# Pairing a minibinder with a strand of a UspA domain

An exposed β-strand poses a particular chemical problem. Its backbone offers hydrogen bonds to almost any other strand, so a selective partner must also suit the surrounding side chains. In this target, a UspA domain-containing protein from Betaproteobacteria, those included valines and prolines alongside histidines and positively charged arginines.

Target sequence: MLNILIPVDGSSHALLAVHHAVRLVHTGLRARFVLANVQETATLYELVVAHDPAVLERVNESAGLDLMRPALALLEAAGLQVVQEVATGDPAHTLIDVVERQGCDAVIMAAGSGGGLRAAVLGSVAQHMVDHSPVPVTVVREPVSLAEE

Starting minibinder, 94 residues: MSDEELLYDELISWRFDDDTHLYIDVEEYASGGVRLTLRLRVGDEVREVVVDDDDLEPGVERSVAVELPDDRIEVRFYRTGNNFIQFPGPERRR

The binder's first strand paired with the target's backbone at Val137, Val139 and Arg141, while its second and seventh strands reached neighbouring helices. Every structure and effect described here was computed, not measured. Each trial mutated the running best, initially this starting binder, and was compared with it.

## The pairing strand and its surroundings

Trial 1 introduced S13F/F84W. The binder's Ser13 had paired with target Val137 and rested against target Val130, hydrogen bonding to its backbone, while Phe84 had lain against target Arg23 and Thr27. Computed binding went down sharply, and the pair was dropped. No reliable pose emerged. Crowding at position 13 was a plausible cause, but the two mutations could not be separated.

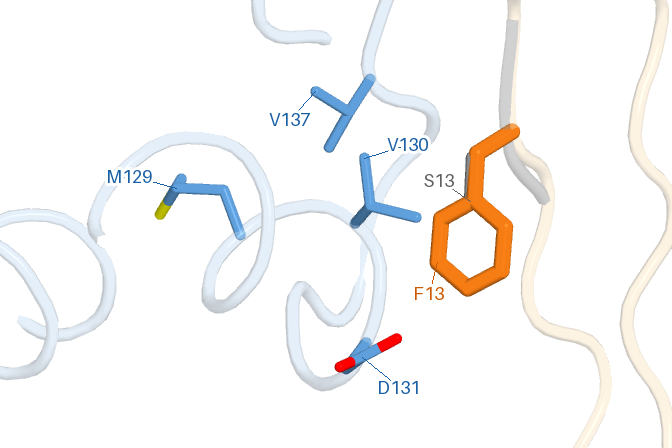
S13F overlaid on the earlier pose, with the old side chain gray, the new one orange, and target Met129, Val130, Asp131 and Val137 blue. These views use one predicted model apiece and draw its polar contacts as dashes; the text counts only contacts that most of the models share.

In trial 2, F87S replaced a binder loop residue that had no lasting contact with the target. Computed binding was essentially unchanged, and Phe87 stayed. Serine found no partner either, and binder Arg15 lost its contact with target His132 at little apparent cost.

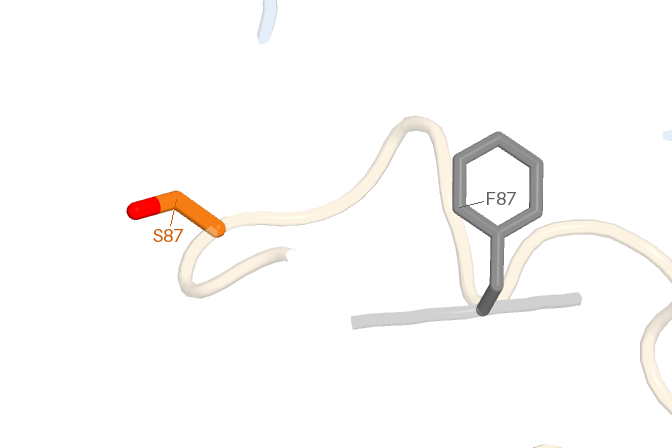
F87S, with the old binder overlaid on the new pose and no target residue close enough to draw.

Trial 3 made S13Y alone, replacing the serine beside target Val130 and Val137. Computed binding fell steeply, so serine was retained. The variant could not be placed with confidence. Both aromatic replacements fitted the inference that this spot, where the target's strand met a helix, had room only for a small side chain.

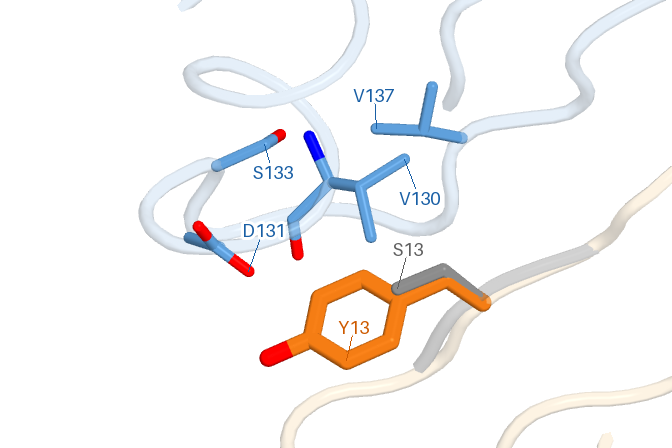
S13Y overlaid on the earlier pose, near target Val130, Asp131, Ser133 and Val137.

Trial 4, D9L, changed a binder aspartate that held target Arg141 through a salt bridge, packing and a backbone hydrogen bond. A large drop in computed binding followed, and the mutation was discarded. The pose became uncertain, perhaps because leucine, though similar in size, offered the arginine no opposite charge.

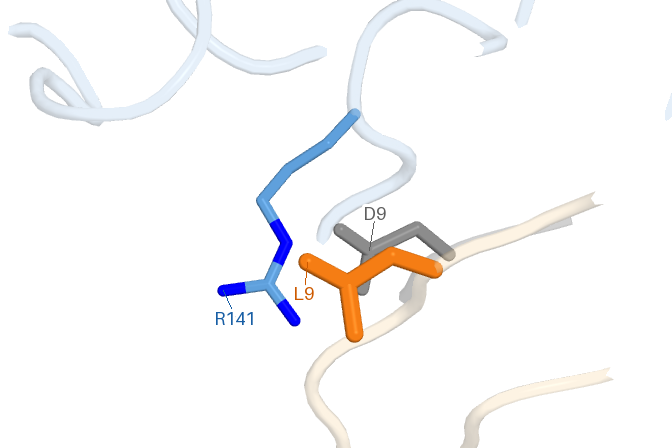
D9L overlaid on the earlier pose, beside target Arg141.

## Side chains facing the helices

Trial 5 combined L11M/F84Y. Binder Leu11 had touched target Leu122 and paired with target Val139; Phe84 had met target Arg23 and Thr27. Computed binding went up, making this the running best. Met11 kept the backbone pairing and leaned on target Val130, while Tyr84 lay against target His20 and Leu24 and hydrogen bonded to the histidine. Binder Ser13 lost its hydrogen bond to Val130. Methionine's flexibility, tyrosine's hydroxyl or both may have helped.

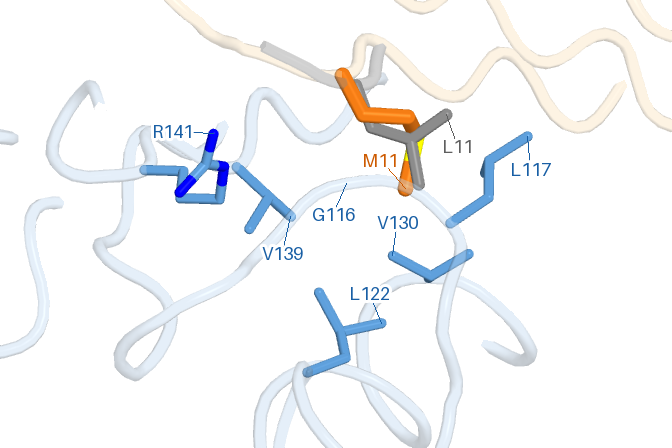
L11M among target Leu117, Leu122, Val130, Val139 and Arg141.

Trial 6, M11R/Y84V, replaced the methionine at target Val130 and Val139 and the tyrosine at target His20 and Leu24. Computed binding went far down, and neither mutation was kept. There was no dependable pose to inspect. A charge among hydrophobic side chains and the loss of a ring were both possible causes.

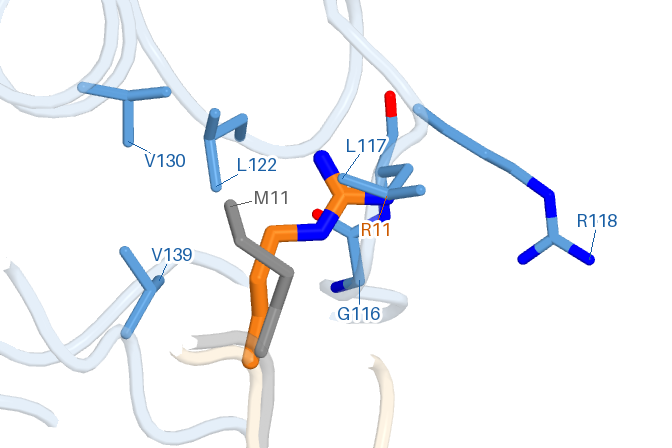
M11R overlaid on the earlier pose, near target Leu117, Arg118, Leu122, Val130 and Val139.

In trial 7, Y8N/Y84V removed two binder rings: Tyr8, which lay against target Arg23, and Tyr84, at target His20 and Leu24. Computed binding went down, so both tyrosines remained. Asn8 only grazed target Arg23 and Pro143, and Val84 made no sustained contact. The shorter side chains probably lacked reach, though their shares of the loss were unknown.

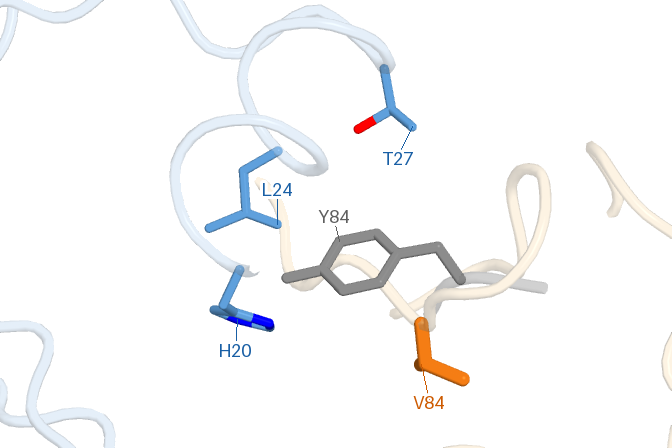
Y84V beside target His20, Leu24 and Thr27.

## The rim and beyond

Trial 8 made W14F, where the binder's tryptophan had rested on target Pro136. Computed binding dropped sharply, and Trp14 stayed. No trustworthy pose was found, so contacts could not explain why exchanging one aromatic side chain for another cost so much in this design.

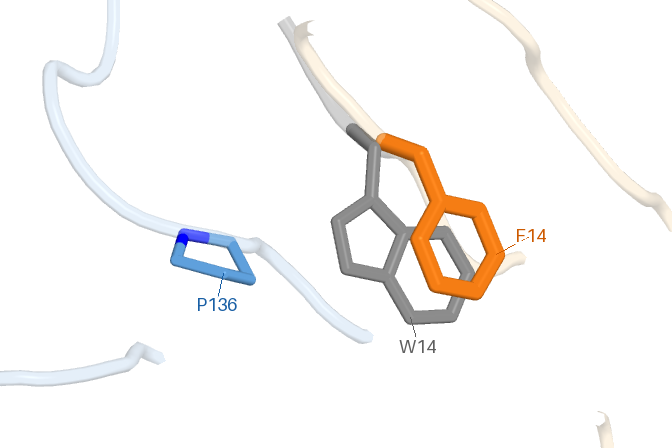
W14F beside target Pro136.

Trial 9, Q86L, altered a binder glutamine that by then only brushed target Thr27. Computed binding declined, and the running best stood. Leucine had no steady partner. Elsewhere, binder Leu6 lost contact with target Pro143, while binder Ser13 and Asn83 gained hydrogen bonds to the target's Val130 backbone and Arg23, respectively. These mixed shifts gave no clear explanation.

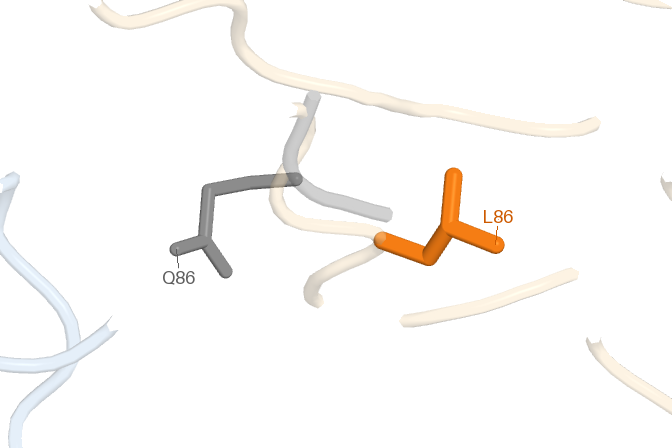
Q86L, with the old binder overlaid on the new pose and no target residue close enough to draw.

In trial 10, D71E lengthened an acidic side chain on the binder's sixth strand that had no regular contact with the target. Computed binding rose, and the mutation was carried forward. Glu71 also lacked a target partner. Binder Glu10 newly touched target His20, but the contacts did not show how the mutation produced the gain.

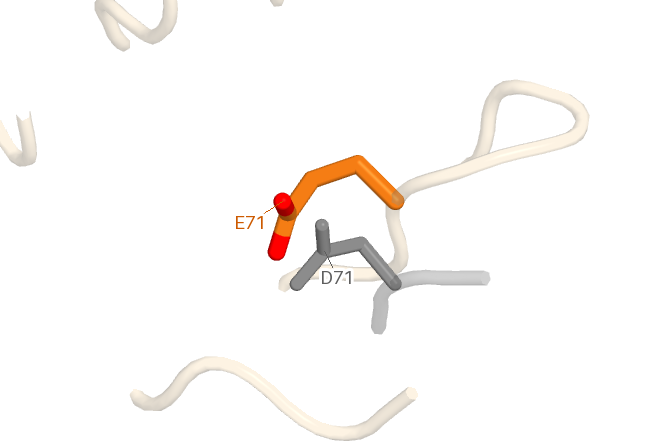
D71E, with no target residue close enough to draw.

## Along the target's strand and adjacent helix

Trial 11 combined D9Y/Y84W. In the running best, Asp9 formed salt bridges with target Arg118 and Arg141, and Tyr84 now rested on target Thr27. Computed binding went down heavily, and the pair was rejected. Tyr9 still touched Arg141, but the salt bridges and backbone hydrogen bond were gone, and Trp84 held no stable contact. Binder Tyr8, Glu10 and Asp25 also lost their respective contacts with target Arg23, His20 and Arg141. This suggested a broad disturbance that could not be assigned to either mutation alone.

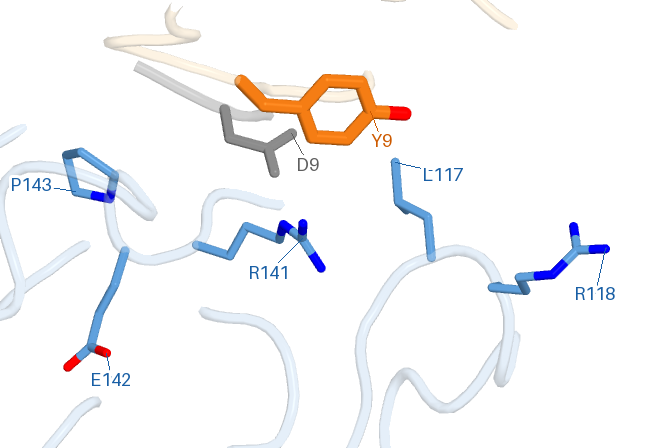
D9Y near target Leu117, Arg118, Arg141, Glu142 and Pro143.

Trial 12 made Y84V by itself, removing the binder ring that touched target Thr27. Computed binding fell, so Tyr84 was kept. Valine again made no lasting contact, supporting the inference that it was too short to reach the helix.

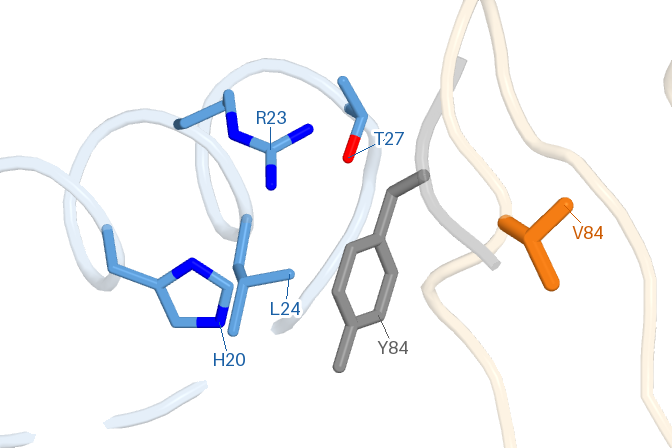
Y84V near target His20, Arg23, Leu24 and Thr27.

Trial 13, D9N, put a neutral amide in place of the binder carboxylate that engaged target Arg118 and Arg141. Computed binding went down, and aspartate remained. Asn9 preserved the packing and backbone hydrogen bond with Arg141 but formed neither salt bridge. Because the shape hardly changed, this was the clearest sign that charge mattered here, consistent with the leucine and tyrosine variants.

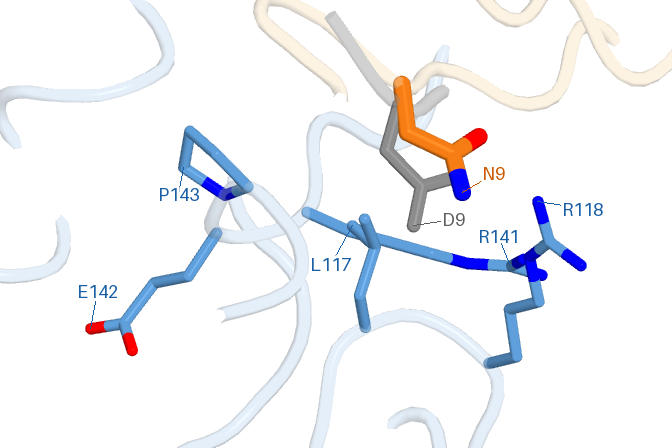
D9N near target Leu117, Arg118, Arg141, Glu142 and Pro143.

Trial 14 introduced E10Y. The binder's Glu10 had touched target His20 and Thr138, with a salt bridge to target Arg23 and a backbone hydrogen bond to target Arg141. Computed binding went up, and the variant became the running best. Tyr10 lost both polar links but lay against His20, Thr138 and now target Val140. The ring's broader packing apparently outweighed them, suggesting that salt bridges at neighbouring positions could differ in value.

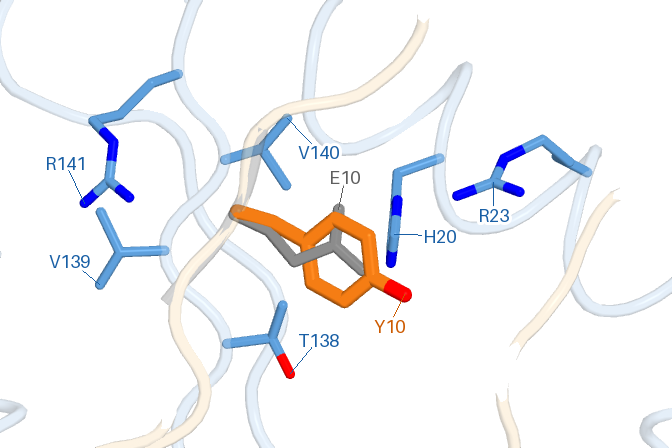
E10Y among target His20, Arg23, Thr138, Val139, Val140 and Arg141.

Trial 15 repeated W14F, with binder Trp14 still resting on target Pro136. Computed binding held about level, and the running best was retained. Phe14 kept the proline contact, so the smaller ring seemed sufficient here. The binder had acquired D71E and E10Y since trial 8 and may have become more tolerant, although the local contacts did not explain the difference.

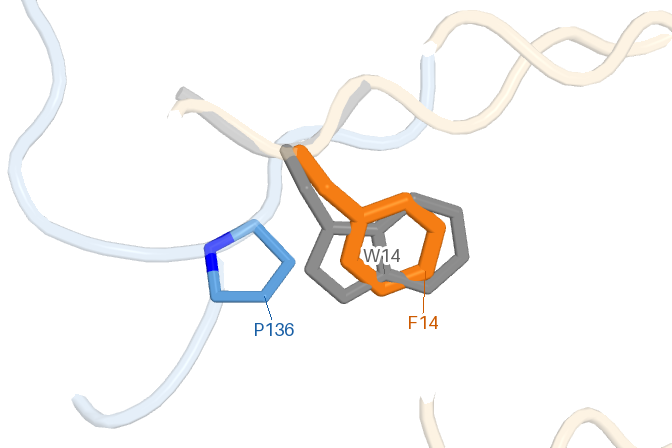
W14F next to target Pro136.

## The whole interface

The overall best design came from trial 14 and carried E10Y/L11M/D71E/F84Y. Its computed binding was far above that of the starting binder, and its interface was predicted with confidence.

Final sequence: MSDEELLYDYMISWRFDDDTHLYIDVEEYASGGVRLTLRLRVGDEVREVVVDDDDLEPGVERSVAVELPDERIEVRFYRTGNNYIQFPGPERRR

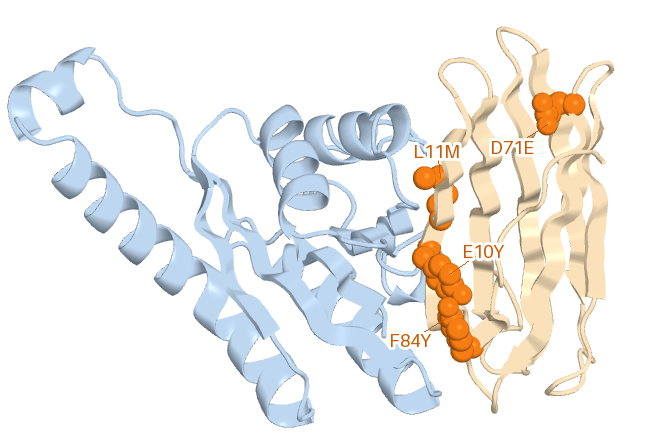
The final complex, with the target pale blue, the binder pale orange and side chains that differ from the start as orange spheres.

The predictions favored a binder strand paired through positions 9, 11 and 13 with target Arg141, Val139 and Val137. Along it, they favored a negative charge at 9, a tyrosine at 10 spanning target His20, Thr138 and Val140, and a small serine at 13. Hydrophobic methionine at 11 and tyrosine at 84 were favored as a pair, the first against target Val130 and Val139, the second against target Leu24 and Thr27. Binder Tyr8 and Trp14 covered target Arg23 and Pro136, with tryptophan the safer ring at 14. Binder Arg15, His21, Tyr23, Asp25 and Glu28 added contacts that were never tested by mutation.

The predictions disfavored bulky rings at 13, loss of the charge at 9, valine at 84 and leucine at 86. Asparagine at 8, arginine at 11 and tryptophan at 84 also looked worth avoiding, although each was seen only alongside another mutation.